# Nanobody Recognition of a Listeria YokE-like PH Domain

The target is a YokE-like PH domain-containing protein from Listeria.

Target sequence: MVLKLEDITAYINSIGYSSNKECIILGTAMPTGFSYALFGAVSVLDLKYNVLQLNDSGIIIIPISSTSGKIIEGEYIVIPKEEVTDIKFSKGMLGYTLEVVTSKGNLKFKVRKKMLGANWHSANLENILKN

Starting nanobody, numbered sequentially rather than by an antibody scheme: QVQLQESGGGLVQAGSSLRLACAATGSFPTINNNGWYRQAPGKQRGMVAIISDTGRTTYADSVKGRFTISRDNAKNTVYLQMNSLKPEDTATYYCHASTKRPQKDGVTFRFYWGQGTQVTVSS

Co-folded model of the target and the binder:
Amino acid sequence: MVLKLEDITAYINSIGYSSNKECIILGTAMPTGFSYALFGAVSVLDLKYNVLQLNDSGIIIIPISSTSGKIIEGEYIVIPKEEVTDIKFSKGMLGYTLEVVTSKGNLKFKVRKKMLGANWHSANLENILKN
Amino acid sequence: QVQLQESGGGLVQAGSSLRLACAATGSFPTINNNGWYRQAPGKQRGMVAIISDTGRTTYADSVKGRFTISRDNAKNTVYLQMNSLKPEDTATYYCHASTKRPQKDGVTFRFYWGQGTQVTVSS
């Protein structure tokens, strides 16, 4: 399965948001990092891969189907820029723990250094960490 | 840690120019990006202009060619020069800063906002 940046950016634009190919990475939502009350049914997305765009408009989270390996349309979360207080990357064994601190609660993701089927992921992660 | 103070807003006629300033104060800031955002009533806050620590700039399409972001590192101040103002530029303008703090095997980005300054452009 190959997940193309063009498909991701086209979808982000179609839901009314600006896209930036260099600001897109993948992550697995960690169970202890989600708050059901903040994001409705987000708790049902535990341990699923998600597309994460971290740009000037805020954070867009798009779940990925475990069956098809493609984005799941119609189920996205947008966190406006002004609600984000901190973005923290903590290095682990095979990648990073990404914590997004918001005024409404914290989200955590496991972000690996390499992702099969998404050859753009590693370069984008490196750019985000350097900038 | 970082406090941002905007100045330079006001009421002007269409076609006029206005210069916003944002002074950063506080203990030992490591600002890596500065920006200006704006919010009109009933709309979401949107990016207007960003300047990186290397001097690279990004602008919203609606302001390209009319607005210029700049930074005076000696004064820890970022500016927004707004030329050829239009009524649709009417909004509260917010100064934004991000800091990048290296940690043991990681990095933290933290975001700061000013209180906002009103810009009103009459026809």

All structures and binding effects described here are computed predictions, not measurements.

## Trial 1: Q103T + D105E + V107I

With Q103T + D105E + V107I, all in the binder's CDR3, computed binding goes up from the starting design. This variant becomes the reference, the design that further replacements build on and are compared with.

Positions 105 and 107 keep their backbone hydrogen bonds to K91 and F89, which lie in a target strand. The larger I107 packs against the target's helical L129 where valine packed against F89, and T103 brushes K91 where glutamine had no steady partner. Elsewhere, the binder's I50 and F111 lose their packing on target D56 and K81, respectively. The gain cannot be assigned to any one replacement.

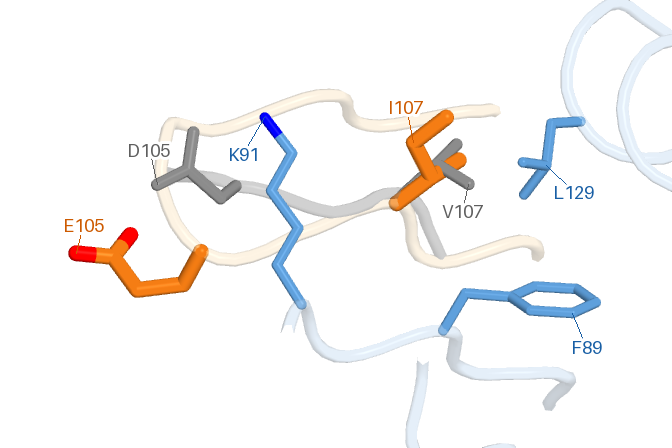
V107I and D105E near target F89, K91 and L129, with old side chains in gray, new ones in orange and target residues in blue. These views use one predicted model apiece and draw its polar contacts as dashes; only those that persist from model to model count as bonds in the text.

## Trial 2: R110G

R110G, in CDR3, is predicted to be harmful, and the reference stays.

R110 lies against the target strand's D86 and forms a salt bridge with it. Glycine has no side chain to supply either interaction and only grazes T85 and D86. The lost charge pair is a likely cause, though glycine may also loosen the loop.

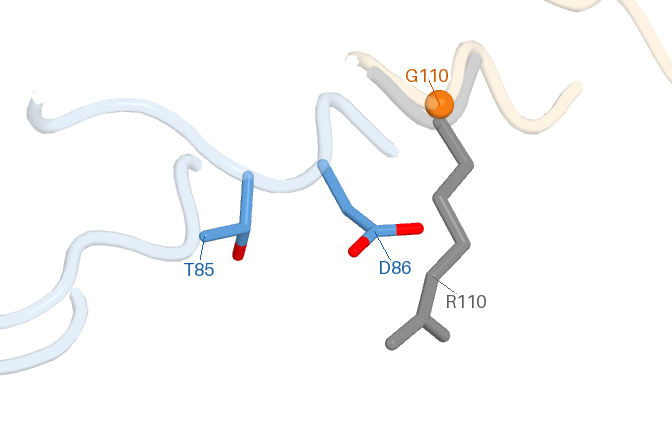
R110G beside target T85 and D86.

## Trial 3: F109M

The CDR3 replacement F109M sends computed binding sharply down and is not kept.

F109 forms a backbone hydrogen bond with target I87, while its ring packs against I87 and F89 in the strand and L129 and N131 at the end of the chain. Methionine keeps the bond and the strand packing, but trades L129 and N131 for I128. New contacts from the binder's I50 and K100 do not compensate. A flexible hydrophobic chain appears to be a poor substitute for a broad, rigid ring here.

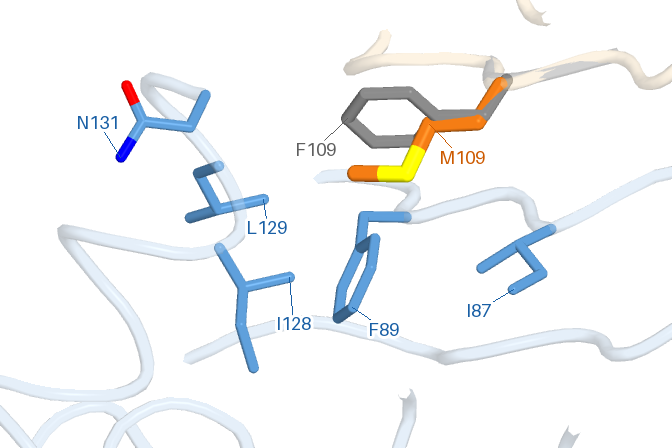
F109M among target I87, F89, I128, L129 and N131.

## Trial 4: F109L

The F109L variant is predicted to bind far worse, so phenylalanine remains.

Leucine preserves the backbone bond to target I87 but none of the ring's packing. The binder's K100 gains a hydrogen bond to the N131 backbone, and its M47 loses contact with D56. Leucine is probably too short to span the space between the target's strand and helix.

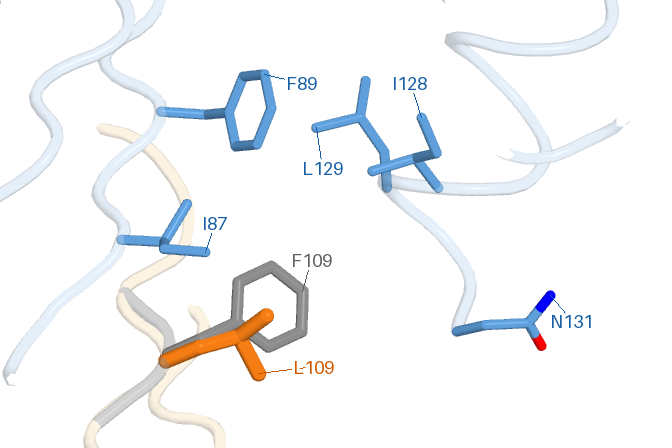
F109L with target I87, F89, I128, L129 and N131.

## Trial 5: K100P + G106P + T108S

Together, the CDR3 replacements K100P + G106P + T108S are predicted to be very harmful and are dropped.

In the reference, K100 hydrogen-bonds to the backbone of target L129 and K130, G106 lightly touches F89 through K91, and T108 rests against K88. The variant has no reliable modelled placement, so its contacts cannot be read. Proline restricts the backbone and cannot donate hydrogen bonds, so two of them could distort the loop, but the individual effects are unresolved.

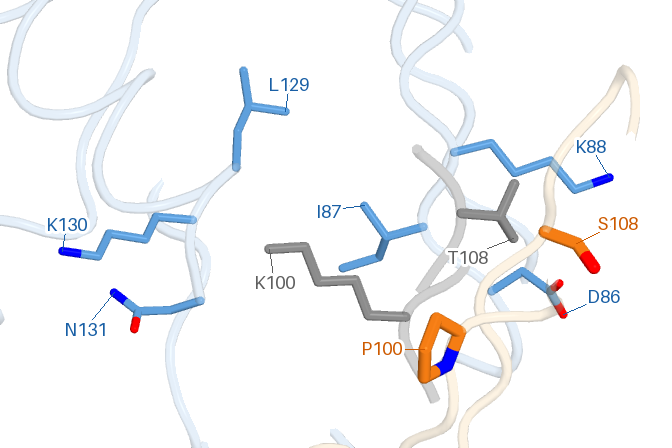
K100P and T108S, laid onto the reference pose, near target D86, I87, K88, L129, K130 and N131.

## Trial 6: I107P + F109Y + F111L

Computed binding falls steeply with I107P + F109Y + F111L, leaving the reference in place.

These alternating CDR3 residues normally pair backbone to backbone with target F89, I87 and T85, respectively, and each adds hydrophobic packing. The variant cannot be positioned with confidence. Proline removes a backbone donor, tyrosine adds a hydroxyl to a closely packed ring, and leucine shrinks another side chain. Any of these could contribute.

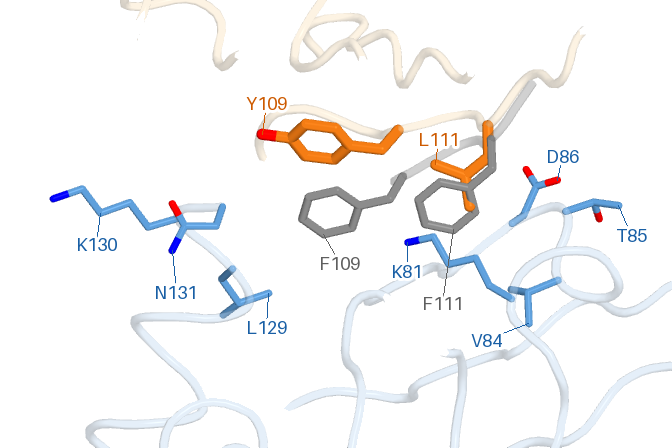
F109Y and F111L, laid onto the reference pose, near target K81, V84, T85, D86, L129, K130 and N131.

## Trial 7: F111M

F111M, in CDR3, is predicted to bind much worse and is set aside.

F111 packs against target V84, T85 and I87 and forms a backbone bond with T85. Methionine retains all but the V84 contact, and the binder's I50 regains contact with D56. So small a shift in contacts does not fully explain so large an effect, although the ring's flat surface and rigidity may matter.

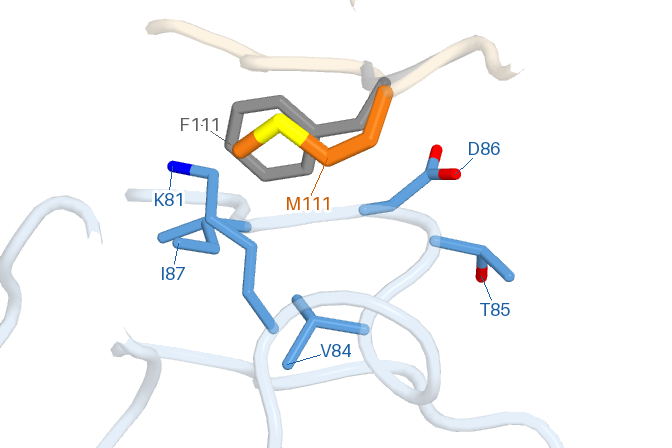
F111M beside target K81, V84, T85, D86 and I87.

## Trial 8: E105T + G106Q + F109L

With E105T + G106Q + F109L, computed binding goes down, and none of the three is carried forward.

L109 again keeps its backbone bond to target I87 and loses the ring's packing. T105 retains the backbone bond to K91, Q106 adds a hydrogen bond to S90, and the binder's F111 picks up K81. The predicted loss is milder than with F109L alone, suggesting that the other two replacements, taken together, partly offset it.

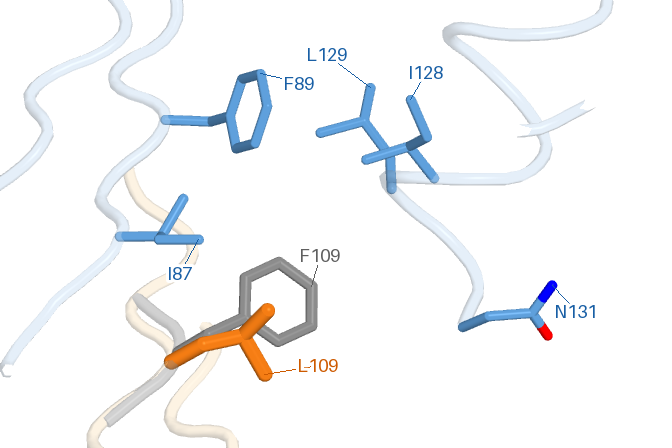
F109L surrounded by target I87, F89, I128, L129 and N131.

## Trial 9: N32L

In CDR1, N32L is predicted to be harmful, so asparagine stays.

N32 hydrogen-bonds to the backbone of N131, the last residue of the target sequence. Leucine is similar in size but has no polar group, and it makes only glancing contact. This site appears to reward hydrogen bonding more than hydrophobic surface.

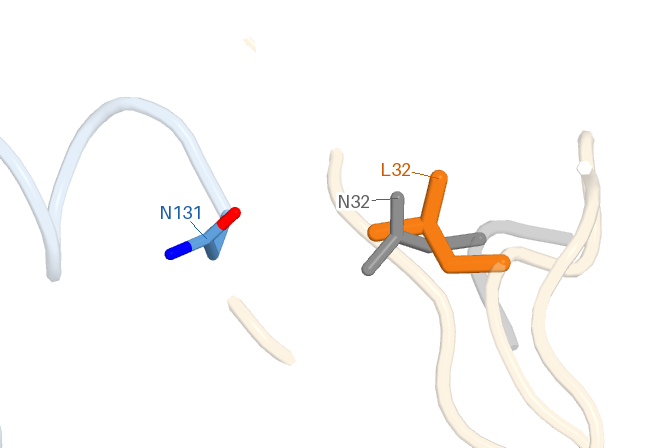
N32L next to target N131.

## Trial 10: K100R

The CDR3 replacement K100R is predicted to be helpful and enters the reference.

Lysine hydrogen-bonds to the backbone of target L129 and K130 at the end of a helix, where exposed carbonyls suit a positively charged donor. Arginine keeps the L129 bond and packs against K130 instead of bonding to it. The binder's I50 also returns to target D56. The gain may come from arginine's longer reach and broader, flat tip.

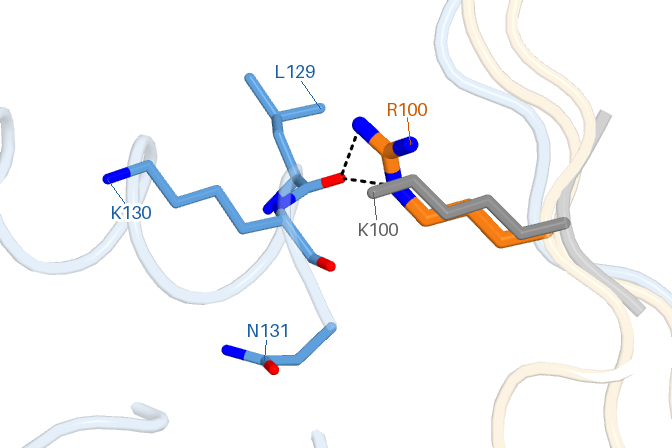
K100R near target L129, K130 and N131.

## Trial 11: R101I + K104E + G106S

R101I + K104E + G106S, all in CDR3, leaves computed binding about the same, and the reference is retained.

Position 101 has no lasting target contact before or after. E104 makes a hydrogen bond to target K91 through backbone, where lysine only brushed that residue. S106 packs against K88, whereas glycine skimmed F89 through K91. These positions seem tolerant, although opposing effects could cancel.

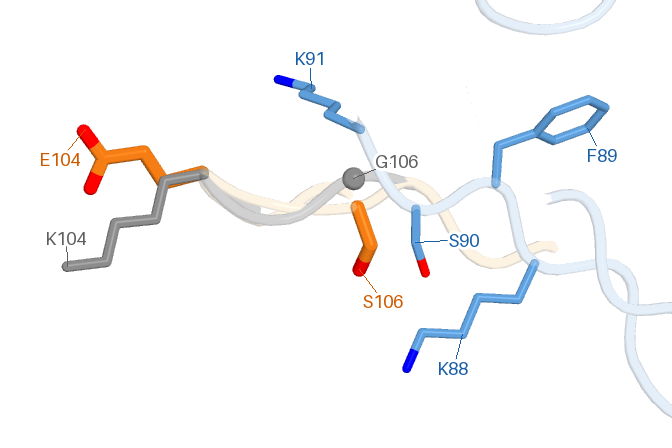
G106S and K104E along target K88, F89, S90 and K91.

## Trial 12: N33K

With N33K in CDR1, computed binding goes up, and the variant becomes the reference.

Asparagine makes only slight contact with target N131. Lysine packs against N131 and forms a salt bridge with D56 in a target loop. Its length and positive charge probably explain the gain, since they let one side chain engage two separate parts of the target.

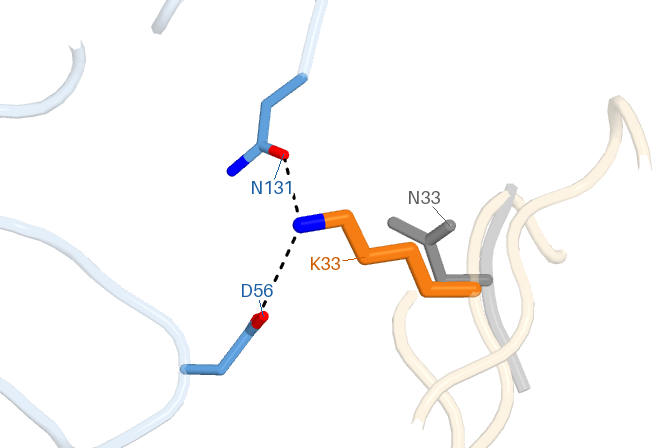
N33K with target D56 and N131.

## Trial 13: G106D

G106D, in CDR3, is predicted to be harmless but brings no clear gain, so it is not adopted.

Where glycine touches the target strand only lightly, aspartate packs against K88 and S90 and forms a salt bridge with K88. However, the binder's T108 loses its own packing on K88. That exchange, along with the cost of drawing charged groups out of water, may cancel the benefit.

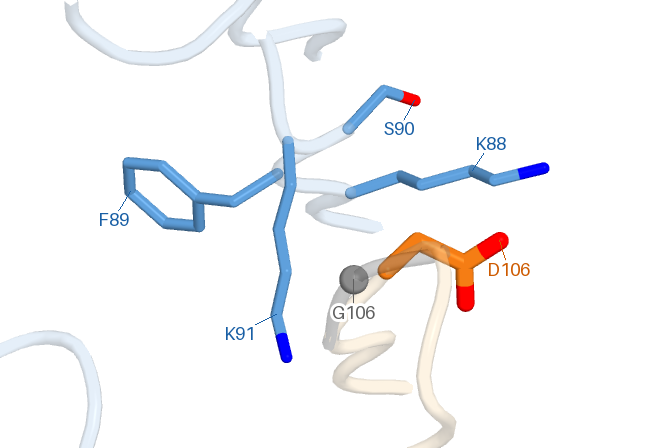
G106D beside target K88, F89, S90 and K91.

## Trial 14: I107V

Restoring the starting CDR3 residue with I107V makes little difference to computed binding, and the reference keeps isoleucine.

Both residues form the backbone bond with target F89 and pack against L129. Both are hydrophobic and branched next to the backbone, a shape that suits a strand. Isoleucine's extra carbon thus seems dispensable here, which cautions against crediting it with the gain in trial 1.

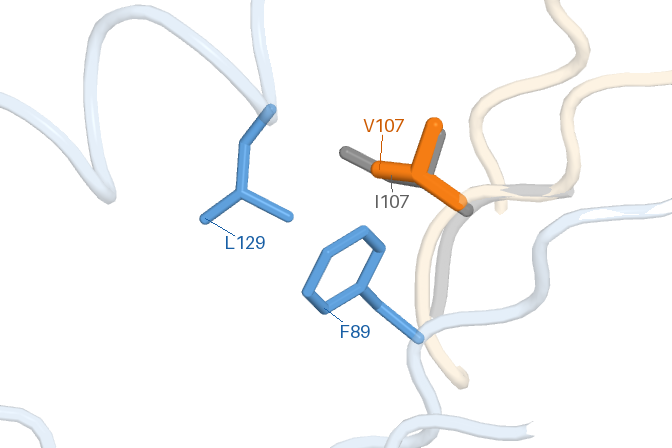
I107V near target F89 and L129.

## Trial 15: F109V

The F109V variant is predicted to bind far worse and is discarded.

Valine keeps the backbone bond to target I87 but loses the packing on I87, F89, L129 and N131. A new contact between the binder's H96 and target K81 does not make up for it. As with methionine and leucine, the backbone pairing survives, which points to the missing ring as the cause.

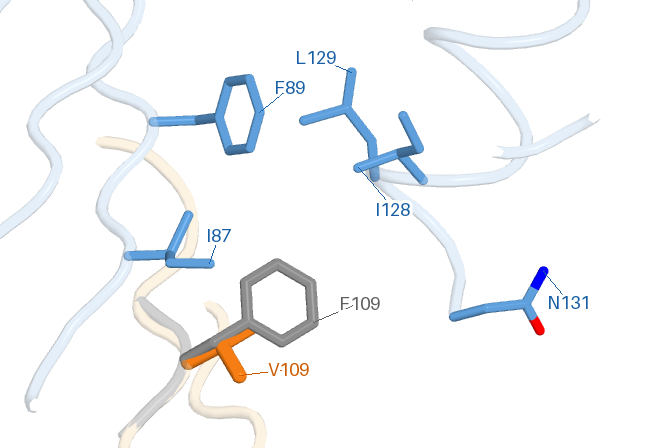
F109V among target I87, F89, I128, L129 and N131.

## The final design

The best design is the reference from trial 12, carrying N33K + K100R + Q103T + D105E + V107I. It is predicted to bind far better than the starting nanobody, and its interface is modelled with confidence.

Final sequence: QVQLQESGGGLVQAGSSLRLACAATGSFPTINKNGWYRQAPGKQRGMVAIISDTGRTTYADSVKGRFTISRDNAKNTVYLQMNSLKPEDTATYYCHASTRRPTKEGITFRFYWGQGTQVTVSS

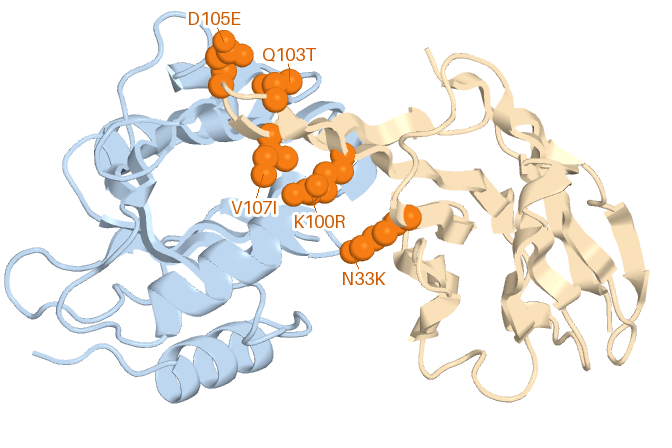
The whole final complex, with the target in pale blue, the binder in pale orange and side chains that differ from the start as orange spheres.

## What this target wants from a binder

The predictions favor a CDR3 that runs alongside the target strand, with binder positions 105, 107, 109 and 111 pairing through their backbones with K91, F89, I87 and T85. Phenylalanine is preferred at both 109 and 111, while isoleucine or valine serves at 107.

Around this core, the predictions favor arginine at 110 and lysine at 33 to meet target D86 and D56. Arginine at 100 and asparagine at 32 supply hydrogen bonds to the backbone at the target's end. The binder's framework residues Y37, R45 and W113 and its CDR2 residue I50 also contact the patch formed by D56, K81 and E82, but their preferences are untested.

Position 106 appears tolerant, and even a new salt bridge there brings no predicted gain. The predictions argue against non-aromatic substitutes for either phenylalanine and against stripping the polar groups from 32 or 110. Prolines in the contacting stretch of CDR3 are also suspect, though they appear only alongside other replacements.